Target, the DUF5615 domain-containing protein from unclassified Aureispira: MPHKFIAYRAVDSELIAAMRSNQHEVYYATELDADTSEEALCQKANGERYILLTGDKAFAQELYENQRIQFGLMLVDVREENVHARAKVVLDAIDENQDQLIGNFATVTKQSVRLKVIQGA

Starting nanobody (VHH), numbered sequentially along the chain: EVQLVESGGGLVQPGGSLTLSCAASGSTSSISYMAWYRQAPGKKRELVAGIFSSGRTTYMDSVKGRFTISRDNAKNSVYLQMNSLRAEDTAVYYCAARLYTRPGKLYWGQGTLVTVSS

Predicted complex (target, then binder):
């Protein structure tokens, strides 16, 4: 099932490429080249129904705790040094959890996915 | 096409344990995912835990650490070990399955009632 993602902070380019090859729409926020603010990315995610995808644990926790993301939030917390193996874990998690990603904060590890309901979602 | 039959529900005191079982029959070789959902009165049906053919699992945060899902592929069965039960776990529990051949469809069992009460 295709989903829409905004990738921001600590997301492997190999993962983004693999997601696009699996027909997911991925908006890759190029924070180095753009004047797009973090708040603008959150507003885009919520308003245009993108799941925000990040590898930054502290950032994800802050977004969740402060209710800055309402549609869907995914933290990639996969302890695997091979970037292609990491991408496979994340792709499998997306395919396996499908519409359960909507309205939830999903933490993806190598062994499991933890889903936490986003308040106000 | 699969048929799912749950068992193991009942009345239990807070802090108690139950094991739910679900046996699948029919086109079981195509099962990609088996899960337990629950529905409390007046609430929407919600995912509790799921297990994929890969062995990877998904848990609702509120049951992580108390519930364990497992799968016996030889018996085409899935189990939910529920420990440290609380009143808020009271619900009808449903087994669900998804097939590789029909990824947008869940097949459902009839449900088994779990009541957690003093």
């Amino acid at each position: 099932m295709p989903h829409k993602f905004i990738a921001y902070r600590a997301v492997d380019s190999e993962l983004i490429a693999a997601m696009r090859s699996n027909q997911h729409e991925v908006y890759y926020a190029t924070e180095l080249d753009a004047d797009t603010s973090e708040e603008a990315l959150c507003q885009k995610a919520n308003g245009e129904r993108y799941i925000l995808l990040t590898g930054d644990k502290a950032f994800a926790q802050e977004l969740y705790e402060n209710q800055r993301i309402q549609f869907g939030l995914m933290l990639v917390d996969v302890r695997e040094e091979n970037v292609h193996a990491r991408a496979k874990v994340v792709l499998d998690a997306i395919d396996e959890n499908q519409d359960q990603l909507i309205g939830n904060f999903a933490t993806v590890t190598k062994q499991s996915v933890r889903l936490k309901v986003i308040q106000g979602a | 096409e699969v048929q799912l039959v749950e068992s193991g529900g009942g009345l239990v005191q807070p802090g108690g344990s139950l094991t739910l079982s679900c046996a699948a029959s029919g086109s079981t070789s195509s099962i990609s995912y088996m899960a337990w959902y629950r529905q409390a009165p007046g609430k929407k049906r919600e995912l509790v835990a799921g297990i994929f053919s890969s062995g990877r699992t998904t848990y609702m945060d509120s049951v992580k650490g108390r519930f364990t899902i497992s799968r016996d592929n030889a018996k085409n069965s899935v189990y939910l070990q529920m420990n440290s039960l609380r009143a808020e776990d009271t619900a009808v529990y449903y087994c669900a399955a998804r097939l590789y051949t029909r990824p947008g469809k869940l097949y459902w069992g009839q449900g088994t009632l779990v009541t957690v009460s003093s």

All structures and binding effects here, however plausible, were computed rather than measured.

## Trial 1: Arg56→Ser

Arg56, in the binder's CDR2, formed a salt bridge with Glu96 and rested against Asp92, both on a target helix. By prediction, Arg56→Ser probably impaired binding, and the starting design remained the incumbent. The variant could not be placed reliably on the target. Serine is short and uncharged, so loss of the salt bridge was a likely cause.

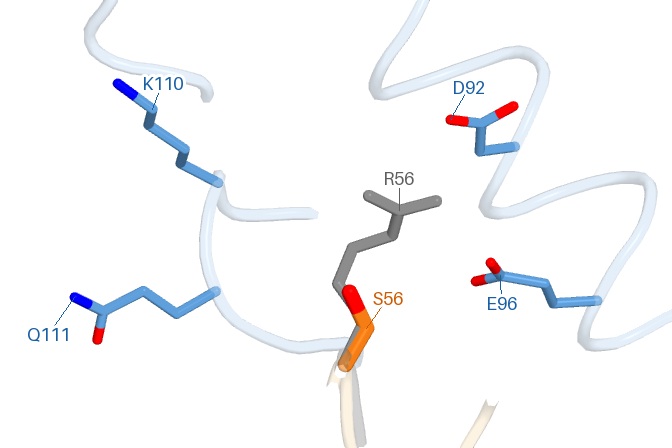
Arg56→Ser laid onto the earlier design's pose, with the old side chain gray, the new one orange, and target Asp92, Glu96, Lys110 and Gln111 blue. Each close-up shows one of several predicted models, with close polar atoms joined by dashes; a bond that most other predictions lack is treated as absent in the text.

## Trial 2: Arg56→Gln

Glutamine next replaced the same binder arginine, the partner of target Asp92 and Glu96. The computed call on Arg56→Gln was worse than the incumbent. No dependable binding mode emerged. Glutamine retains some length and can donate hydrogen bonds, which apparently did not make up for the missing charge.

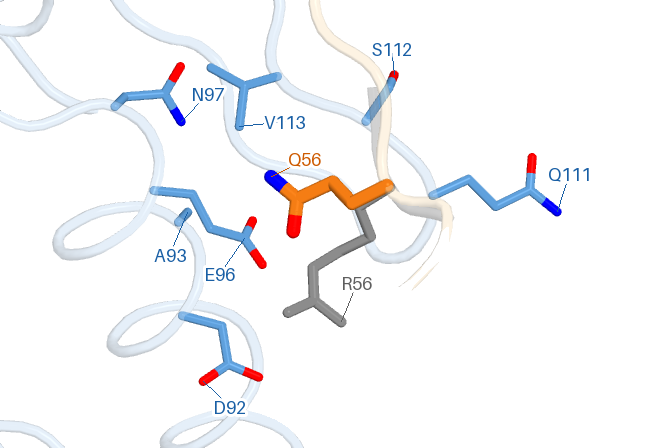
Arg56→Gln on the earlier pose, with target residues including Asp92, Glu96 and Gln111.

## Trial 3: Arg56→Tyr

This replacement put an aromatic ring where binder Arg56 had paired with target Glu96. Arg56→Tyr was predicted to make a looser binder than the incumbent. Its position on the target was uncertain, but the result suggested that bulk could not stand in for the ion pair either.

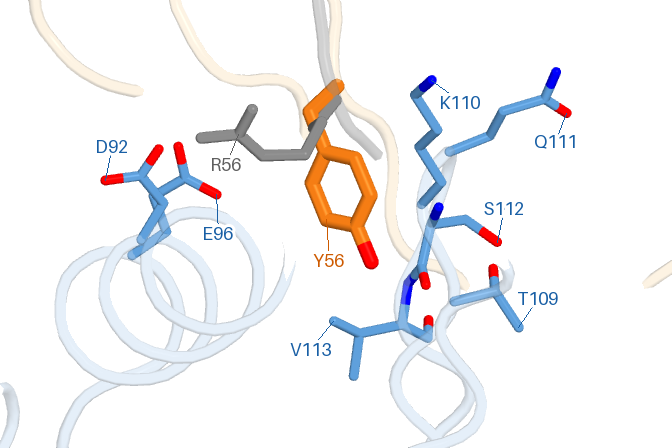
Arg56→Tyr on the earlier pose, with target residues including Asp92, Glu96 and Lys110.

## Trial 4: Arg98→Phe

In the binder's CDR3, Arg98 hydrogen-bonded to the backbone of target Glu96 and lay against target Gln98, a loop residue. When modelled, Arg98→Phe appeared to impair binding. The complex was too uncertain for new contacts to be read. A phenyl ring has no donor for a backbone carbonyl, which may have explained the loss.

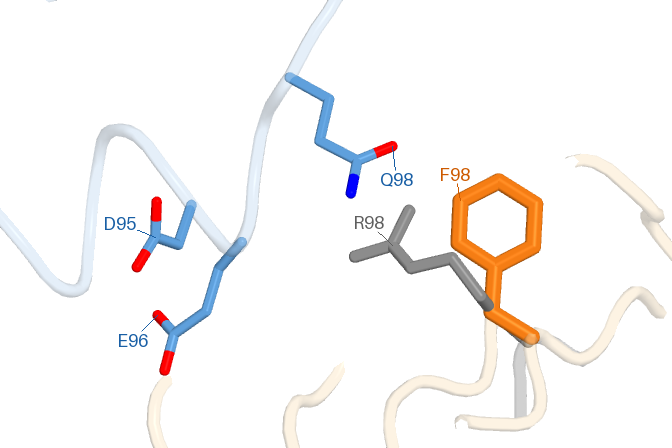
Arg98→Phe on the earlier pose, beside target Asp95, Glu96 and Gln98.

## Trial 5: Arg98→Leu

Leucine then took the place of binder Arg98, which touched target Gln98 and the Glu96 backbone. In the Arg98→Leu variant, predicted binding was diminished. No trustworthy placement was found, and an aliphatic side chain seemed as ill suited to this polar patch as an aromatic one.

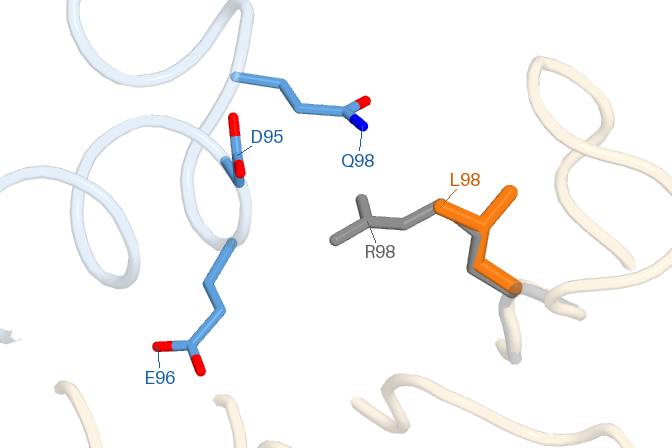
Arg98→Leu on the earlier pose, beside target Asp95, Glu96 and Gln98.

## Trial 6: Arg98→Tyr

Binder Arg98, with its hydrogen bond to the target's Glu96 backbone, was exchanged for tyrosine. With Arg98→Tyr, computed binding got worse, leaving the starting design as the incumbent. The bound arrangement was unresolved. Tyrosine's hydroxyl can donate a hydrogen bond, so arginine's charge or flexible reach probably mattered too.

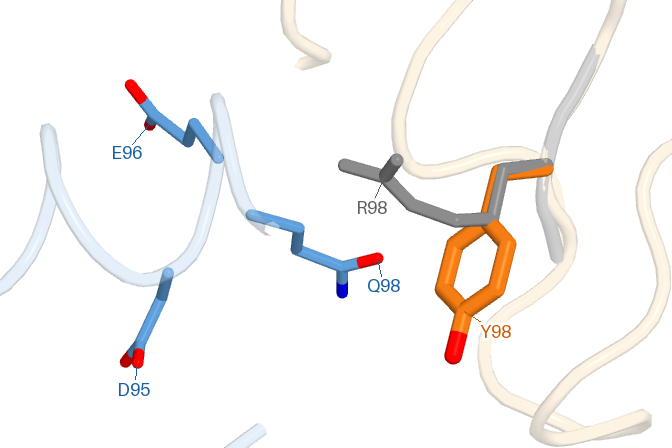
Arg98→Tyr on the earlier pose, beside target Asp95, Glu96 and Gln98.

## Trial 7: Tyr59→Ile

Tyr59, in the binder's CDR2, made backbone-to-backbone hydrogen bonds with Val113 and Leu115 on a target strand. Tyr59→Ile was predicted to improve binding greatly, and the variant became the incumbent.

Ile59 kept those backbone bonds. Elsewhere, binder Arg56 gained a hydrogen bond to the backbone of target Thr109, and binder Lys64 settled against target Arg114. Isoleucine is β-branched and favors an extended backbone, so it may have steadied the strand pairing.

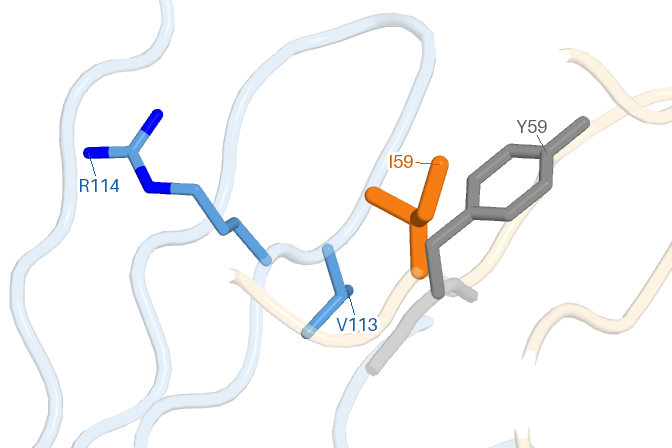
Tyr59→Ile, with target Val113 and Arg114.

## Trial 8: Tyr33→Val

Tyr33, in the binder's CDR1, had no lasting contact with the target. For Tyr33→Val the computed call was better, and the replacement joined Ile59 in the incumbent. Val33 made no lasting contact either, although binder Arg56 now lay against target Gln111. The contacts did not clearly explain the gain, which may have been indirect.

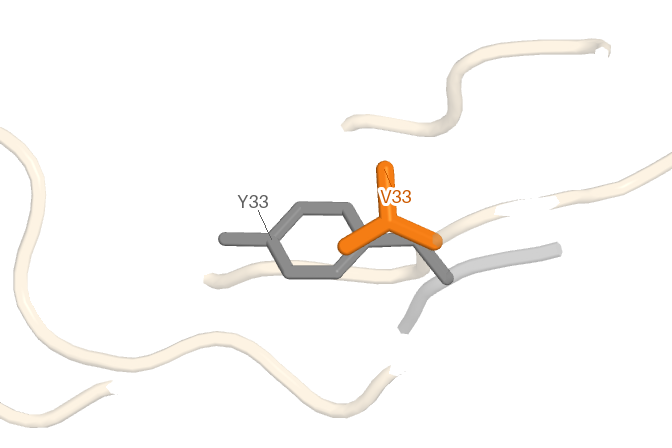
Tyr33→Val, with no target residue near enough to be drawn.

## Trial 9: Thr58→Leu

The binder's CDR2 residue Thr58 hydrogen-bonded to target Asn97 and fitted against both Asn97 and Leu115. Thr58→Leu gave a binder expected to be far looser than the incumbent and was dropped. It had no reliable position on the target. Leucine is larger and lacks threonine's hydroxyl and β-branch, and any of these differences could have contributed.

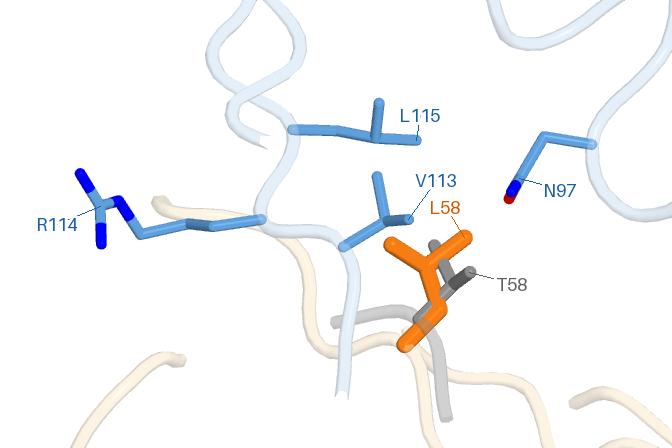
Thr58→Leu on the earlier pose, with target Asn97, Val113, Arg114 and Leu115.

## Trial 10: Arg98→Leu

This replacement was repeated on the incumbent carrying Val33 and Ile59, where binder Arg98 still hydrogen-bonded to the target's Glu96 backbone. As modelled here, Arg98→Leu appeared to impair binding severely and was not kept. No convincing complex formed, suggesting that the gains elsewhere had not made the arginine dispensable.

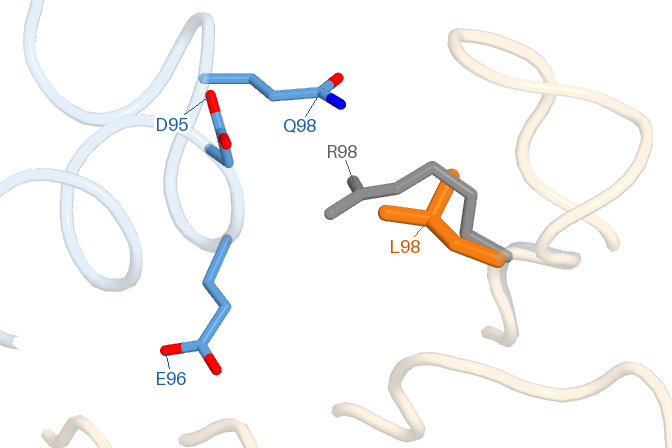
Arg98→Leu on the earlier pose, near target Asp95, Glu96 and Gln98.

## Trial 11: Phe52→Ala

Phe52, in the binder's CDR2, leaned on target Glu96. In the Phe52→Ala variant, predicted binding was strongly enhanced, and it became the incumbent.

Ala52 still touched Glu96, and binder Val33 now reached that residue too. Binder Tyr37 gained a hydrogen bond to target Gln100, and binder Arg56 came against target Ser112. The bulky ring had probably crowded the glutamate, and trimming it to a methyl group may have let the surrounding surfaces close together.

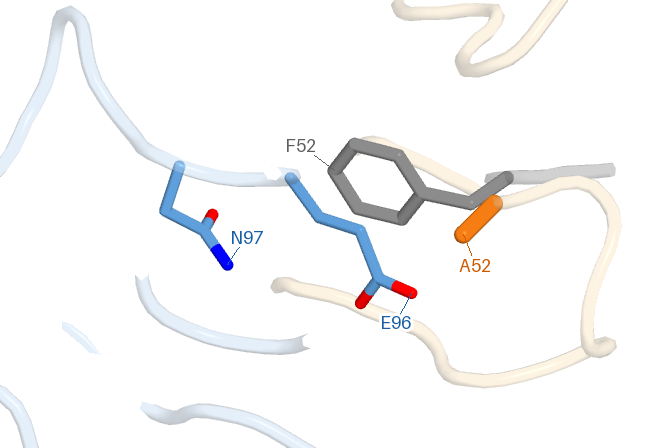
Phe52→Ala, with target Glu96 and Asn97.

## Trial 12: Pro103→Asn

Pro103, in the binder's CDR3, only grazed target Gln98. With Pro103→Asn, computed binding stayed about where it was, and the incumbent kept its proline. Asn103 found no persistent partner, so the position probably lay too far out to contribute much.

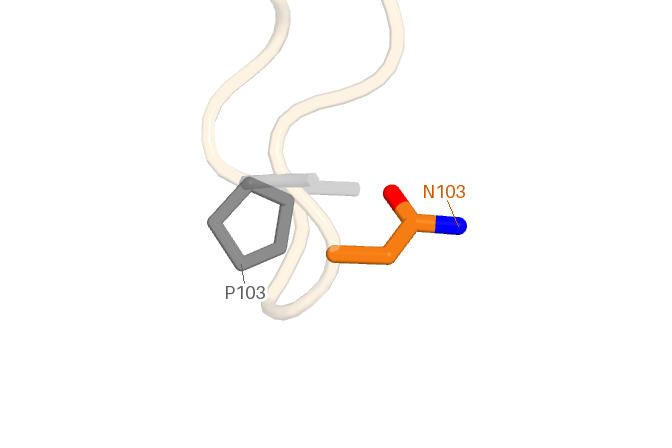
Pro103→Asn, with no target residue near enough to be drawn.

## Trial 13: Arg56→Asn

By now binder Arg56 combined its salt bridge to target Glu96 with a hydrogen bond to the target's Lys110 backbone and packing against Gln111 and Ser112. Arg56→Asn probably impaired binding by a wide margin, according to the prediction, and the incumbent stood. The variant's contacts could not be assigned. Short, neutral asparagine was presumably unable to span the target's helix and neighboring loop.

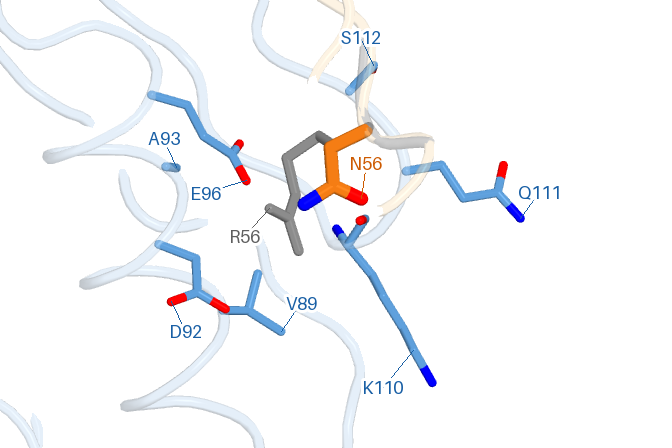
Arg56→Asn on the earlier pose, with target residues including Glu96, Lys110, Gln111 and Ser112.

## Trial 14: Leu106→Tyr

Leu106, in the binder's CDR3, made only glancing contact with Asp99 in a target loop. The computed call on Leu106→Tyr was no real difference, and leucine stayed. Tyr106 lay against Asp99 and hydrogen-bonded to it, while binder Arg98 gained a bond to the backbone of target Asp95. These extra contacts brought no evident benefit, perhaps because exposed hydrogen bonds largely replace bonds to water.

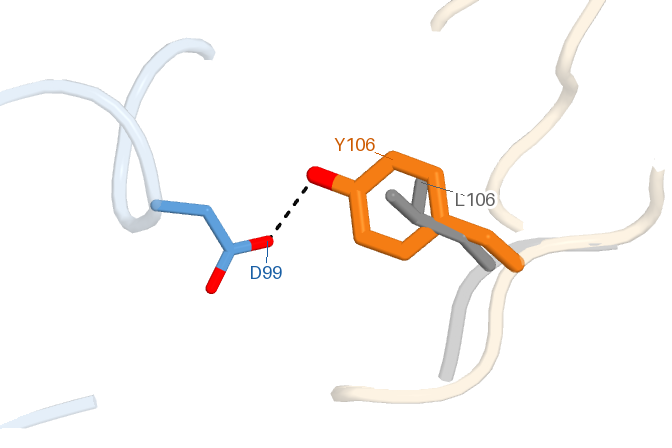
Leu106→Tyr, with target Asp99.

## Trial 15: Arg56→Asp

This replacement reversed the charge of binder Arg56, which linked target Glu96 with Lys110, Gln111 and Ser112. Arg56→Asp was predicted to bind far more loosely than the incumbent and was discarded. No credible bound position emerged. Repulsion from target Asp92 and Glu96 was plausible, but neutral asparagine had also fared very poorly, so losing arginine may have been enough.

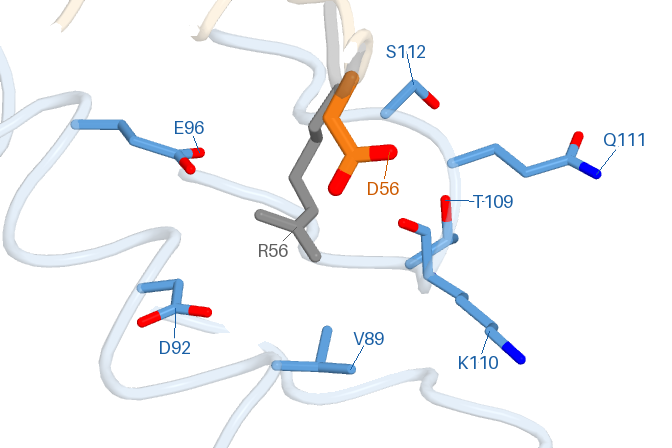
Arg56→Asp on the earlier pose, with target residues including Asp92, Glu96 and Lys110.

## Trial 16: Thr58→Leu

With Ala52 in place, binder Thr58 hydrogen-bonded to target Asn97 and nestled among Asn97, Val113 and Leu115. Modelled in this setting, Thr58→Leu appeared to weaken binding sharply, and threonine stayed. Leu58 touched the same target residues but lost the hydrogen bond. Packing alone therefore seemed insufficient, although leucine's different shape may also have counted.

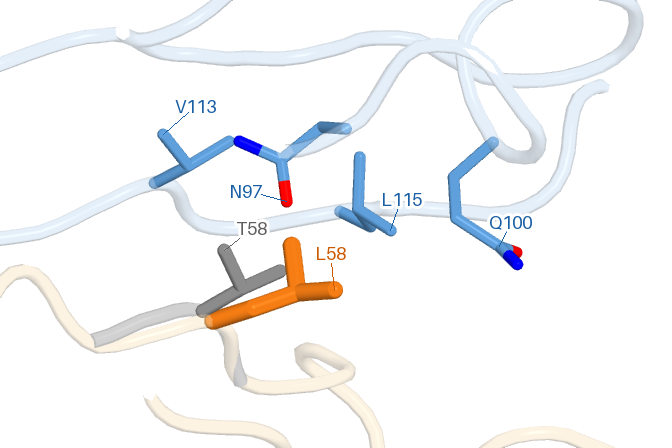
Thr58→Leu, with target Asn97, Gln100, Val113 and Leu115.

## The final design

The best design carried Tyr33→Val/Phe52→Ala/Tyr59→Ile and was predicted, in a confidently modelled complex, to bind far better than the start.

Final sequence: EVQLVESGGGLVQPGGSLTLSCAASGSTSSISVMAWYRQAPGKKRELVAGIASSGRTTIMDSVKGRFTISRDNAKNSVYLQMNSLRAEDTAVYYCAARLYTRPGKLYWGQGTLVTVSS

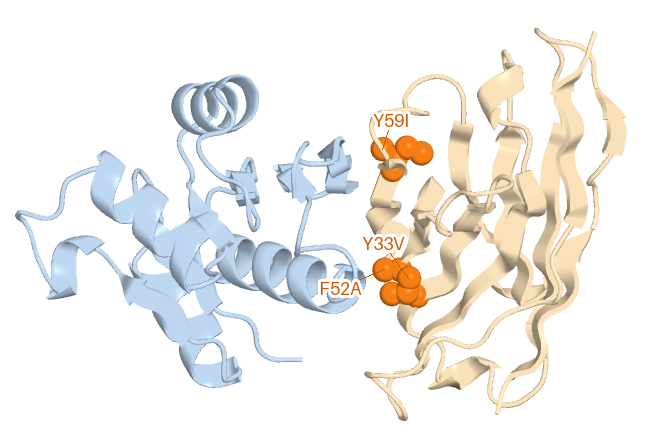
The whole final complex, with the target pale blue, the binder pale orange and the side chains that differ from the start as orange spheres.

## What the predictions favored

The favored binder paired the backbone of its Thr57, Ile59 and Asp61 with target Gln111, Val113 and Leu115, and β-branched isoleucine suited position 59 much better than tyrosine. Binder Asp61 also formed a salt bridge with target Arg114, while binder Tyr37 and Leu47 met target Gln100, though these framework positions were never varied.

Target Glu96 was the other focus. The predictions favored long, positive arginines at binder position 56, for its carboxylate, and at 98, for its backbone and for neighboring target Asp99. Around it they preferred small nonpolar side chains to aromatic rings at binder positions 33 and 52, alongside a hydrogen bond from the unvaried Ser54. Binder position 58 did better with threonine, a compact hydrogen-bonding partner for target Asn97.

The replacements tried at binder positions 103 and 106 made little predicted difference. The things to avoid were giving up either arginine, putting leucine at 58, and crowding target Glu96 with bulky rings.